Target, enzymatic polyprotein endonuclease reverse (possibly a single domain): MTAPVLKYPDFNEEFKVNTDASDYAIGAVLSQKPVGNNRPIAYASRVLSRAEQNYKTTEKELLAIVWAVKHFRPYVYGTKFKIISDHKPLIWLFNVNDPGSRLIRWRLKLEEYDYEIIHKAG

Starting antibody Fv, numbered sequentially along each chain: VH: EVQLVESGGNLVQPGGSLRLSCEVSGFTDDDDIFSWVRQAPGQGLEWLSIIADDSLTKYAESVKDRFTISRPDSKNTLYLQMNSLRAEDTGTYFCARVEVESDHGIDVWGQGTTVTVSS VL: DIQMTQSPSSLSASVGDRVTITCQASQDVGSNLNWYQQKPGKAPKLLIYGASNLHTGVSSKFSGSGSGTHFTLTISSLQPEDIATYYCQQIKHVPLSFGGGTKVEIK

Structure prediction before any mutation:
């Protein structure tokens, strides 16, 4: 298997952040270009704490987004970018006005960014 | 193709409880979003509840604190627990799949199950 | 809660007529408005999503327009199979309220 070749960022093109969560870890890829014609810029991952491992699936997926956007801040802050998720409850959480959700507090950490969340089937 | 089949509709006295089931079959996703919608006889549609997952459930005010939507360990069955039933809860109850890529439109409906609340 | 008001509550039209149904929201819902068709004795069926997008498999005789608080559903040429009650639903704000419905009949 050939290791992927990382590319230098083109700040004239829109960034994309793909995130993933498992029972034990979260990960993200910063890229440009459409999905399927991928131009990877950076990868990041970390192991979940014991407390985080007990989070529900939607909580882990939201944590992955919040963490990844903060981690990739030097690339995405101050410009419009896309967040790509295959987890449908996040699409609901970000697109329907529902101020009573506990998870909205995590979403507020993204308020300073100009993002669009998009569903892509996995 | 996804199919939804409701069951558990029955005649029940005011103040009683009833649990509706919705069997989900076909090509489904663990994170599919589901809703319950009801229709009183001769009346319009009323949105009742949505479950995006077990941490994201919402209810219409008319049923809040009396009804509970759930999708437990089985991804094939959706439930609506109805407590403290009233005459105005009489109607046909539809299980529904919400499609996020169709602007959260309900793209799959069951055929409904009838609940009658009467003395 | 957002109130969804449909007009008219019922209408009768001749075969071939252009039919327009309106839906008004009590608050701005952007383009987050869906239309459903319910034939007698049947479950509803999604026609239009996002105010103007035709759902897969739905005849192009149906079209939707509007944004904000005022929306229309148009049937370009009414046929007997279009006898149904039509509902709008806003999906911007919980609770995801439906309109009261418009019953369409043939004269």
């Amino acid at each position: 298997m050939t290791a992927p070749v990382l590319k230098y960022p083109d700040f004239n093109e829109e960034f994309k952040v793909n995130t993933d969560a498992s029972d034990y870890a979260i990960g993200a890829v910063l890229s440009q270009k459409p999905v399927g014609n991928n131009r990877p810029i950076a990868y990041a991952s970390r192991v979940l704490s014991r407390a985080e491992q007990n989070y529900k699936t939607t909580e882990k997926e939201l944590l992955a987004i919040v963490w990844a956007v903060k981690h990739f801040r030097p690339y995405v802050y101050g410009t419009k970018f896309k967040i790509i998720s295959d987890h449908k409850p996040l699409i609901w959480l970000f697109n329907v006005n529902d101020p009573g959700s506990r998870l909205i507090r995590w979403r507020l950490k993204l308020e300073e960014y100009d993002y669009e969340i998009i569903h892509k089937a996995g | 193709e996804v199919q939804l089949v409701e069951s558990g509709g029955n005649l029940v006295q005011p103040g009683g409880s009833l649990r509706l089931s919705c069997e989900v079959s076909g090509f489904t996703d663990d994170d599919d979003i589901f809703s319950w919608v009801r229709q009183a006889p001769g009346q319009g549609l009323e949105w009742l509840s949505i479950i995006a997952d077990d941490s994201l459930t919402k209810y219409a005010e008319s049923v809040k604190d009396r009804f509970t939507i759930s999708r437990p360990d089985s991804k094939n069955t959706l439930y609506l627990q109805m407590n403290s039933l009233r005459a105005e809860d009489t109607g046909t109850y539809f299980c529904a799949r919400v499609e996020v890529e169709s602007d959260h439109g309900i793209d799959v409906w069951g055929q409904g199950t009838t609940v009658t609340v009467s003395s | 809660d957002i109130q969804m008001t449909q007009s008219p509550s019922s209408l009768s039209a001749s075969v071939g007529d252009r039919v327009t149904i309106t839906c008004q929201a009590s608050q701005d819902v952007g383009s987050n408005l869906n239309w459903y068709q319910q034939k007698p004795g049947k479950a509803p069926k999604l026609l239009i999503y996002g105010a103007s997008n035709l759902h897969t498999g739905v005849s192009s005789k149906f079209s939707g327009s509007g944004s904000g608080t005022h929306f229309t559903l148009t049937i370009s040429s009414l046929q007997p199979e279009d006898i149904a009650t039509y509902y709008c639903q806003q999906i911007k704000h919980v609770p995801l309220s439906f309109g009261g419905g418009t019953k369409v009949e043939i004269k």

All structures and binding outcomes here were computed, with no experimental measurements behind them.

## Mutant 1

Predicted binding after VH isoleucine 33 to glutamine and VL histidine 93 to leucine was far weaker than for the starting design. VH Ile33 had rested against target Lys88, and VL His93 had hydrogen-bonded to target Asn97, which a leucine side chain cannot do. The mutant could not be placed reliably, and the starting design remained the running best.

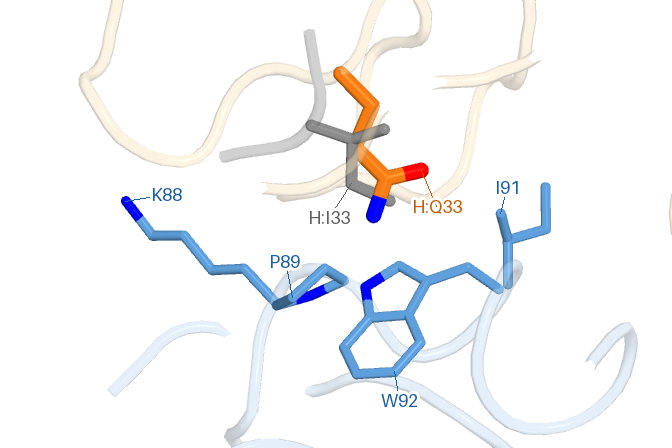
VH isoleucine 33 to glutamine near target Lys88 and Trp92, with the old side chain gray, the new one orange and target residues blue. These views use one predicted model apiece and draw its polar contacts as dashes; only those that persist from model to model count as bonds in the text.

## Mutant 2

The computed verdict on VH lysine 58 to tyrosine with VL asparagine 32 to arginine was improved binding. VH Tyr58 traded a salt bridge to target Asp98 for a hydrogen bond and added packing against target Trp92. VL Arg32 hydrogen-bonded to the backbone of target Asn95, whereas the shorter asparagine had made no steady contact. Either gain may have outweighed the loss of a hydrogen bond between VH Asp31 and target His87. Both substitutions were carried forward.

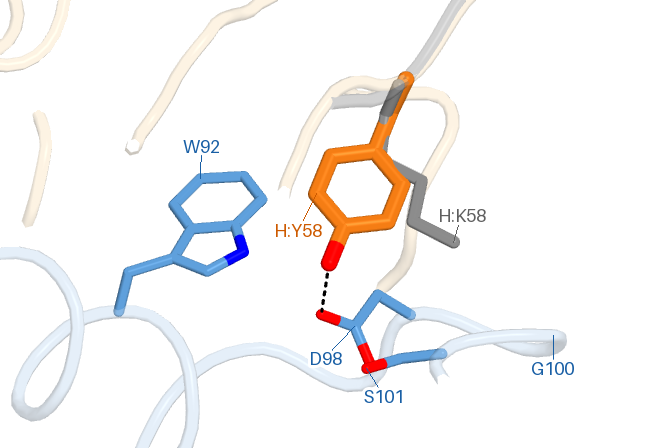
VH lysine 58 to tyrosine beside target Trp92 and Asp98.

## Mutant 3

VH isoleucine 33 to serine with VL isoleucine 91 to leucine appeared highly detrimental to predicted binding and was dropped. No dependable pose emerged. VL Ile91 had only grazed target Val96, so losing the packing of VH Ile33 against target Lys88 seemed a plausible, though unproven, cause.

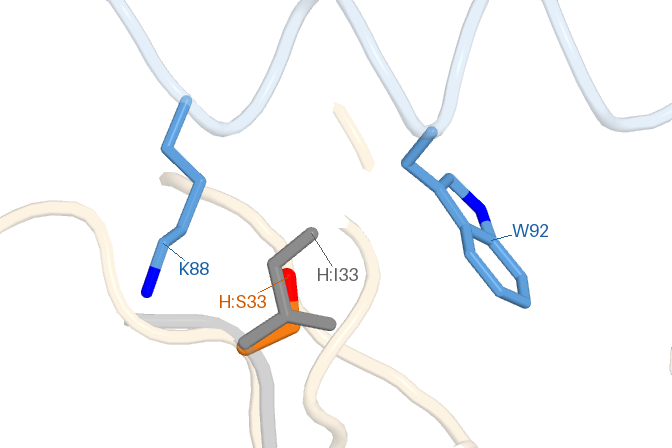
VH isoleucine 33 to serine near target Lys88 and Trp92.

## Mutant 4

Computationally, the binder carrying VH aspartate 53 to tyrosine and VH glutamate 101 to serine bound very unfavorably compared with the running best. The original carboxylates had hydrogen-bonded to target Thr58 and His119, respectively. A bulky ring and a short serine may have been unable to replace those bonds, but the pose was too uncertain to tell. Neither was kept.

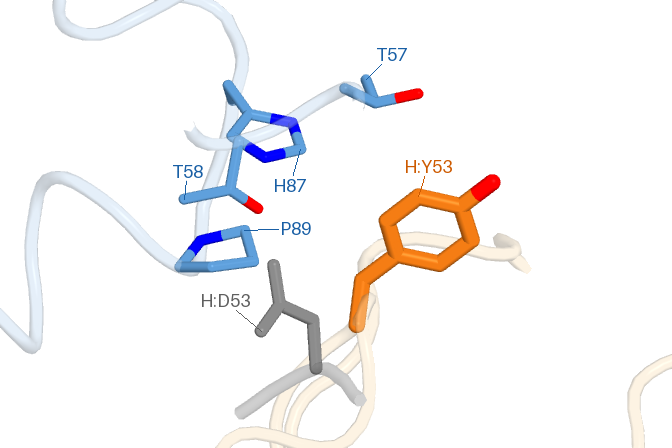
VH aspartate 53 to tyrosine near target Thr58 and Pro89.

## Mutant 5

When introduced into this binder, VH serine 55 to tyrosine and VH histidine 104 to aspartate improved predicted binding. Serine had only brushed target Lys56 and Leu103, while the larger tyrosine lay against both and against target Glu59. VH Asp104 kept the histidine's contact with target Trp92 but lost target Val96.

Elsewhere, VH Ile33 and Val100 gained packing against target Trp92. VL Arg32 exchanged its hydrogen bond to target Asn95 for packing, and VL His93 and Val94 lost their hydrogen bonds to target Asn97. Broader packing perhaps compensated for these losses. Both substitutions joined the running best.

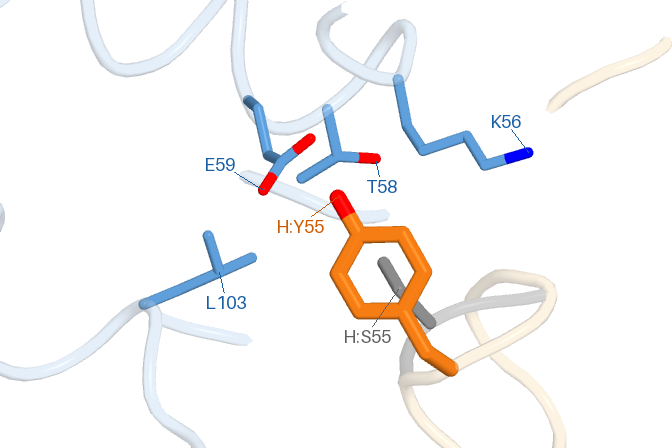
VH serine 55 to tyrosine beside target Lys56, Glu59 and Leu103.

## Mutant 6

Predicted binding after VH aspartate 31 to asparagine and VL lysine 92 to arginine was about the same. VH Asn31 still lay against target His87, Lys88 and Pro89, with its hydrogen bond moving from the target backbone at Lys88 to that at Asp86. VL Arg92 lost packing against target Asn97 but kept the bond between their backbones, which needs no particular side chain. Neither was adopted.

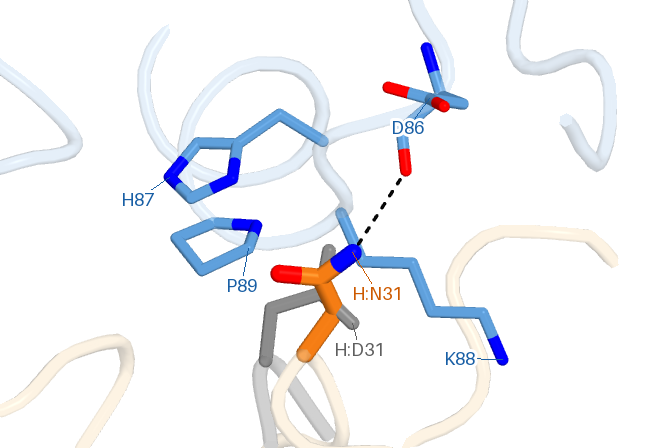
VH aspartate 31 to asparagine near target Asp86 and Lys88.

## Mutant 7

The computed verdict on VH aspartate 31 to threonine with VH tyrosine 55 to alanine was essentially unchanged binding. VH Thr31 only skimmed target Asp86 through Pro89, and VH Ala55 hardly reached target Lys56. The contacts did not explain this tolerance, which cautioned against crediting VH Tyr55 alone for mutant 5. The running best stood.

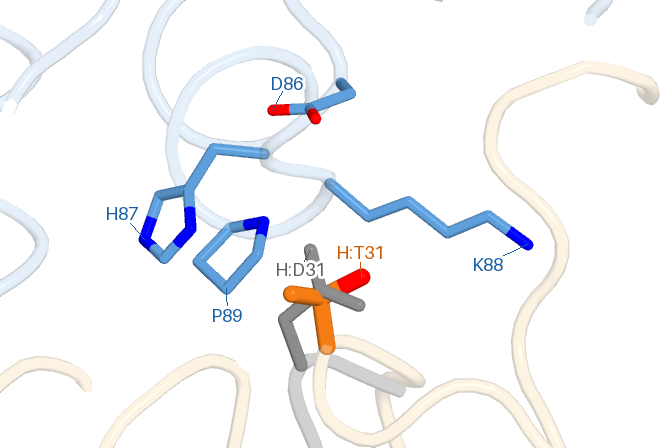
VH aspartate 31 to threonine alongside target Asp86 through Pro89.

## Mutant 8

VH aspartate 31 to serine with VH alanine 52 to tyrosine appeared strongly detrimental to modelled binding. The pair gave no credible pose and was discarded. VH Ala52 had nestled against target Pro89 and Trp92. Since VH position 31 had tolerated other substitutions, crowding by the tyrosine seemed the likelier explanation.

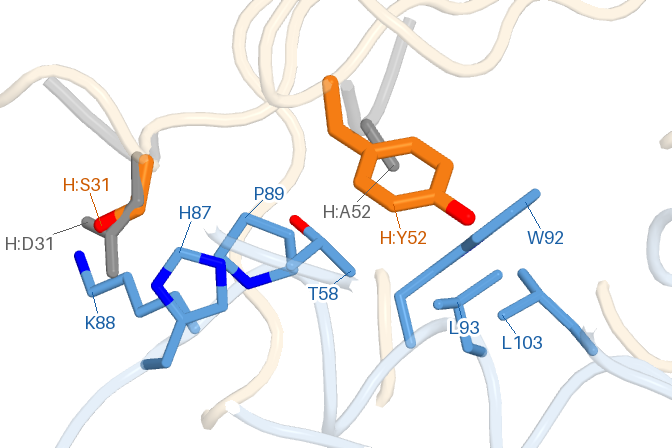
VH aspartate 31 to serine and alanine 52 to tyrosine near target Lys88, Pro89 and Trp92.

## Mutant 9

Computationally, the binder carrying VH aspartate 32 to asparagine and VH leucine 56 to glycine bound far less favorably than the running best. Asparagine removed the charge behind a salt bridge to target Lys88, and glycine removed the side chain touching target Leu103. Either loss could have accounted for the unresolved pose, and neither substitution was retained.

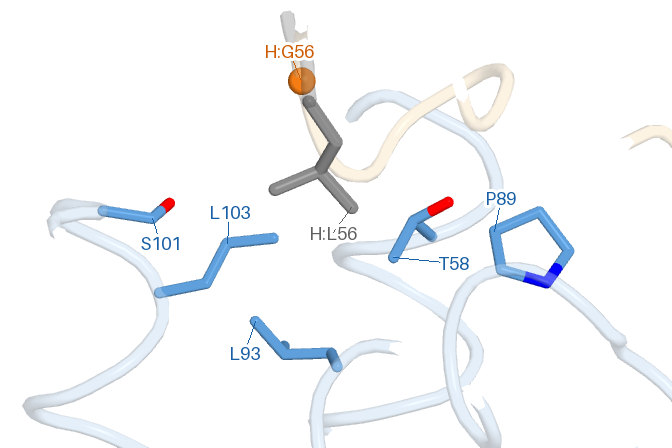
VH leucine 56 to glycine, overlaid on the earlier design's pose, near target Pro89 and Leu103.

## Mutant 10

When introduced together, VL valine 94 to isoleucine and VL leucine 96 to methionine had no appreciable effect on predicted binding. The valine had leaned on target Trp92, which the leucine scarcely reached. Both replacements packed against target Trp92 and Val96, and VH Leu56 gained contact with target Thr58. The extra packing brought no evident benefit, and the pair was set aside.

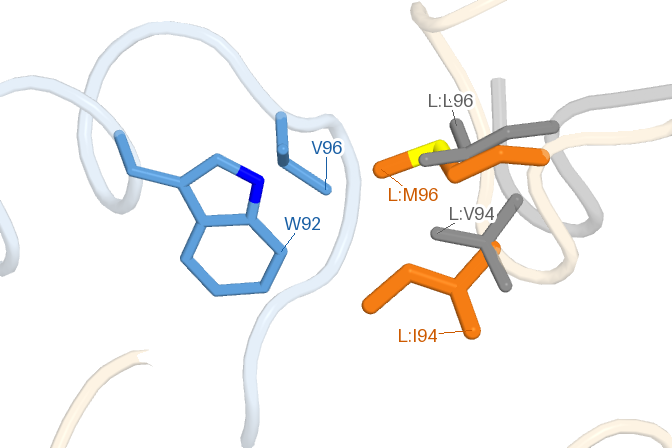
VL valine 94 to isoleucine and leucine 96 to methionine beside target Trp92 and Val96.

## Mutant 11

Predicted binding after VH isoleucine 50 to leucine and VH tyrosine 58 to serine was much weaker. Both original residues had pressed against target Trp92, and VH Tyr58 by then hydrogen-bonded to the backbone of target Pro99. Altered branching or the missing ring may have loosened this cluster. No reliable placement was found, and both substitutions were dropped.

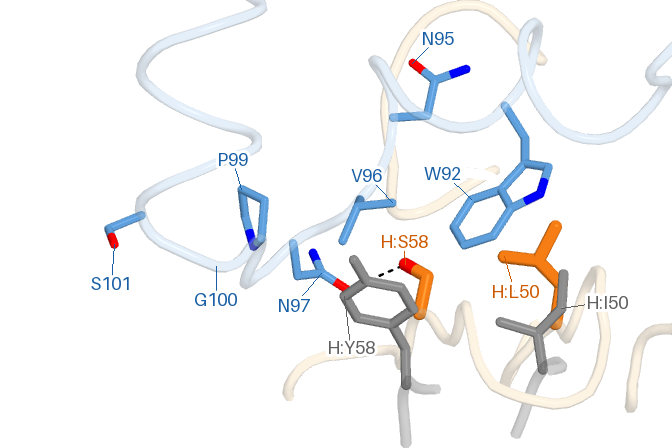
VH isoleucine 50 to leucine and tyrosine 58 to serine near target Trp92 and Pro99.

## Mutant 12

The computed verdict on VH isoleucine 50 to proline with VL histidine 93 to phenylalanine was sharply reduced binding. The original side chains had contacted target Trp92 and Asn97, respectively. Proline restricts the backbone and could have distorted the surface facing target Trp92, although no trustworthy pose was available to show this. Neither was carried forward.

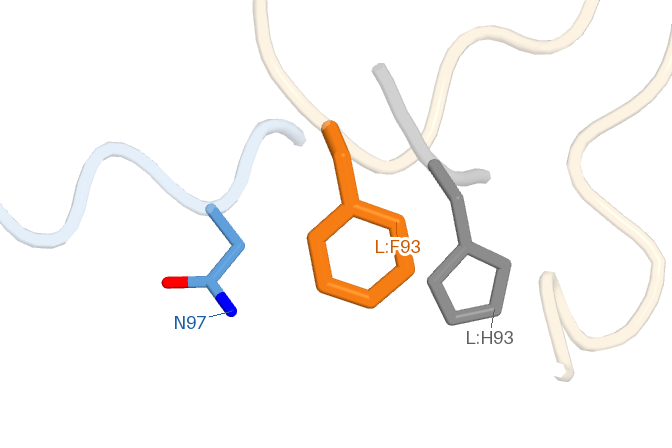
VL histidine 93 to phenylalanine beside target Asn97.

## Mutant 13

VH leucine 56 to aspartate with VL isoleucine 91 to leucine appeared severely detrimental to predicted binding. The pose was uncertain, and the pair was discarded. A carboxylate probably suited target Leu103 poorly compared with the original hydrophobic side chain. However, VL Leu91 had also featured in mutant 3, so it remained suspect despite the isoleucine's faint contact with target Val96.

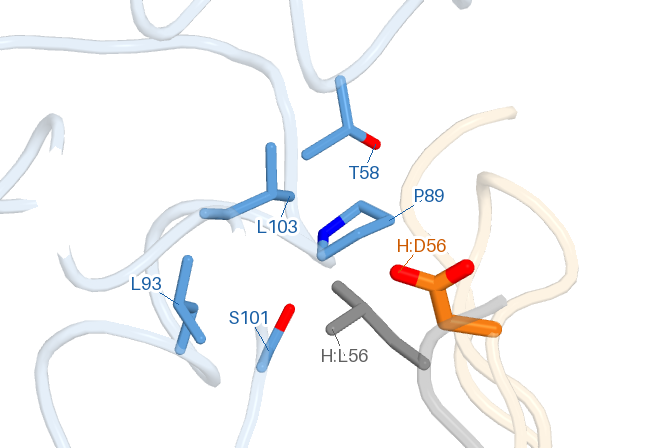
VH leucine 56 to aspartate, overlaid on the earlier design's pose, near target Leu93 and Leu103.

## Mutant 14

Computationally, the binder carrying VH alanine 52 to methionine and VL arginine 32 to tyrosine bound very unfavorably compared with the running best. It had no convincing pose and was dropped. As in mutant 8, a larger residue may have crowded target Pro89 and Trp92, though replacing the arginine that lay against target Asn95 could also have mattered.

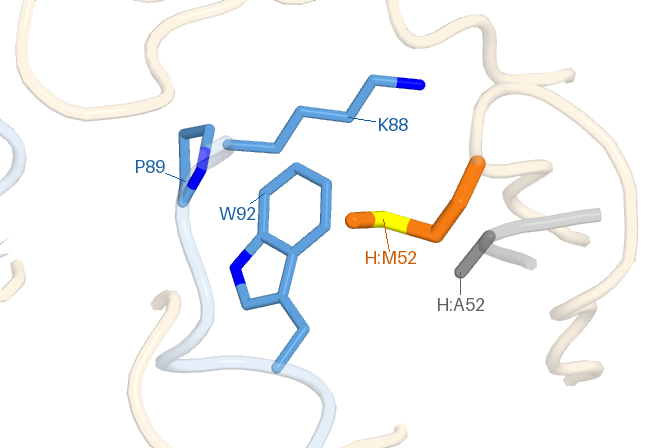
VH alanine 52 to methionine near target Pro89 and Trp92.

## Mutant 15

When introduced into this binder, VH isoleucine 33 to tyrosine and VH tyrosine 55 to arginine greatly impaired predicted binding. The new tyrosine may have been too bulky where isoleucine had met target Lys88 and Trp92. The arginine put a charge near both target Lys56 and Glu59, with unclear consequences in the absence of a reliable pose. Neither was kept.

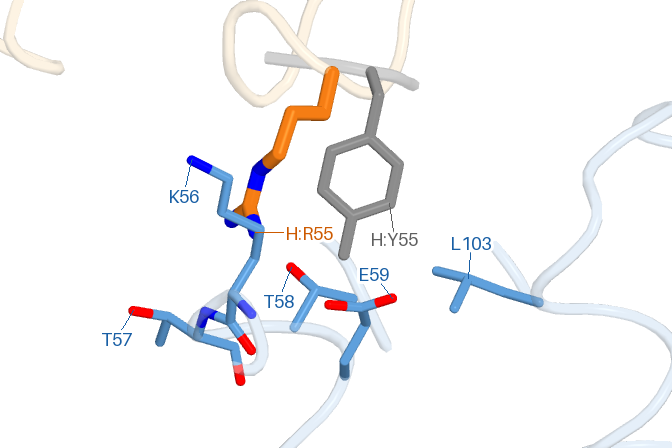
VH tyrosine 55 to arginine, overlaid on the earlier design's pose, near target Lys56 and Glu59.

## Mutant 16

Predicted binding after VH glutamate 101 to aspartate and VL isoleucine 91 to valine was stronger. VH Asp101 preserved the hydrogen bond and packing with target His119, VL Val91 still only grazed target Val96, and VH Tyr55 lost its packing against target Leu103. These contacts did not explain the gain, although a shorter, less flexible carboxylate may cost less to hold in place. Both substitutions entered the running best.

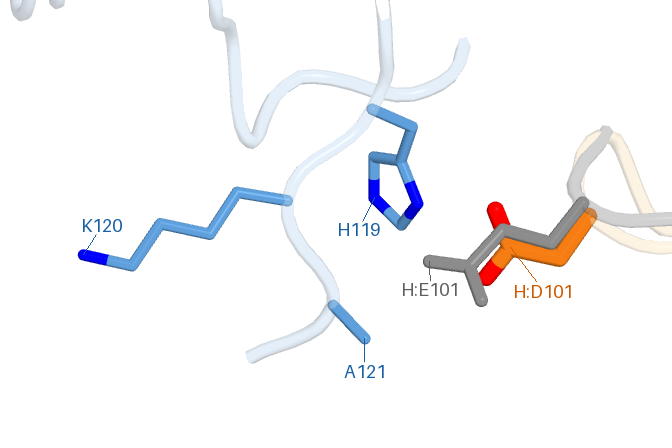
VH glutamate 101 to aspartate beside target His119.

## Mutant 17

The computed verdict on VH tyrosine 55 to tryptophan with VH tyrosine 58 to glycine was greatly reduced binding. Tryptophan added bulk beside target Lys56, while glycine removed the side chain that met target Trp92 and the backbone of target Pro99. The pose was unresolved, but the parallel with mutant 11 suggested that VH Tyr58 mattered. Neither was adopted.

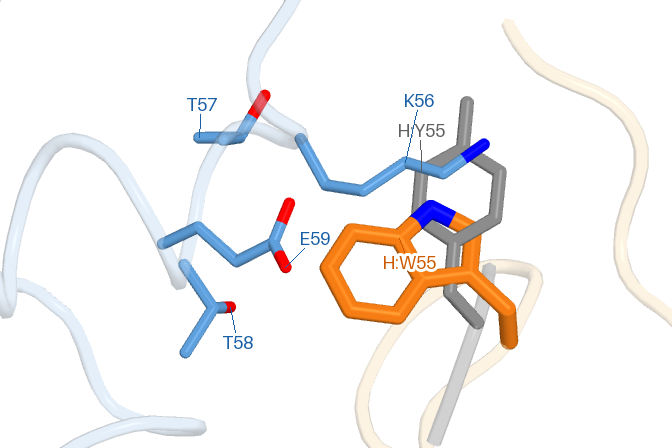
VH tyrosine 55 to tryptophan, overlaid on the earlier design's pose, near target Lys56 and Glu59.

## Final design and the target's preferences

Mutant 16 was the overall best, with far stronger predicted binding than the start and a moderately confident interface. It carried VH Tyr55, Tyr58, Asp101 and Asp104, with VL Arg32 and Val91.

Final sequence: VH: EVQLVESGGNLVQPGGSLRLSCEVSGFTDDDDIFSWVRQAPGQGLEWLSIIADDYLTYYAESVKDRFTISRPDSKNTLYLQMNSLRAEDTGTYFCARVEVDSDDGIDVWGQGTTVTVSS VL: DIQMTQSPSSLSASVGDRVTITCQASQDVGSRLNWYQQKPGKAPKLLIYGASNLHTGVSSKFSGSGSGTHFTLTISSLQPEDIATYYCQQVKHVPLSFGGGTKVEIK

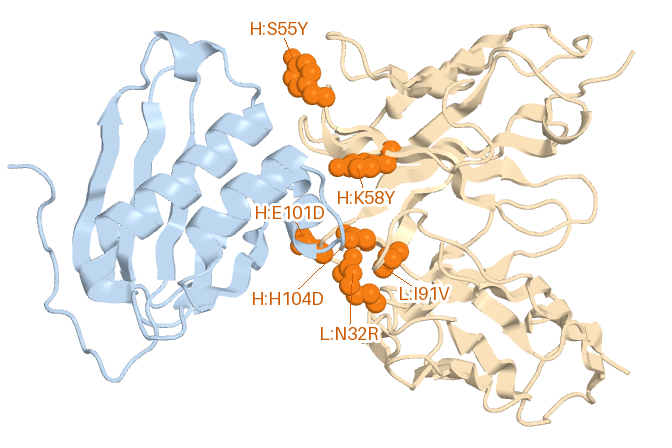
The final complex, with the target pale blue, the binder pale orange and side chains differing from the start as orange spheres.

The predictions favored a largely hydrophobic surround for target Trp92, formed by VH Ile33, Ile50, Val100, a small Ala52 and an aromatic Tyr58, alongside VH Asp104 and VL Val94. Acidic side chains suited the nearby polar sites: VH Asp32 and Glu99 formed salt bridges with target Lys88, while VH Asp53 and Asp101 hydrogen-bonded to target Thr58 and His119, respectively. VL Arg32 lay against target Asn95, and VL Lys92 and His93 against target Asn97.

VH position 31 and VL positions 92, 94 and 96 tolerated modest substitutions, and VH position 55 tolerated alanine. The predictions disfavored mutants that enlarged VH Ala52, shrank VH Tyr58, removed the charge of VH Asp32 or Asp53, put leucine at VL position 91, or replaced VH Ile33, Ile50, Leu56 or VL His93. Because substitutions always came in pairs, each single-position preference remained an inference.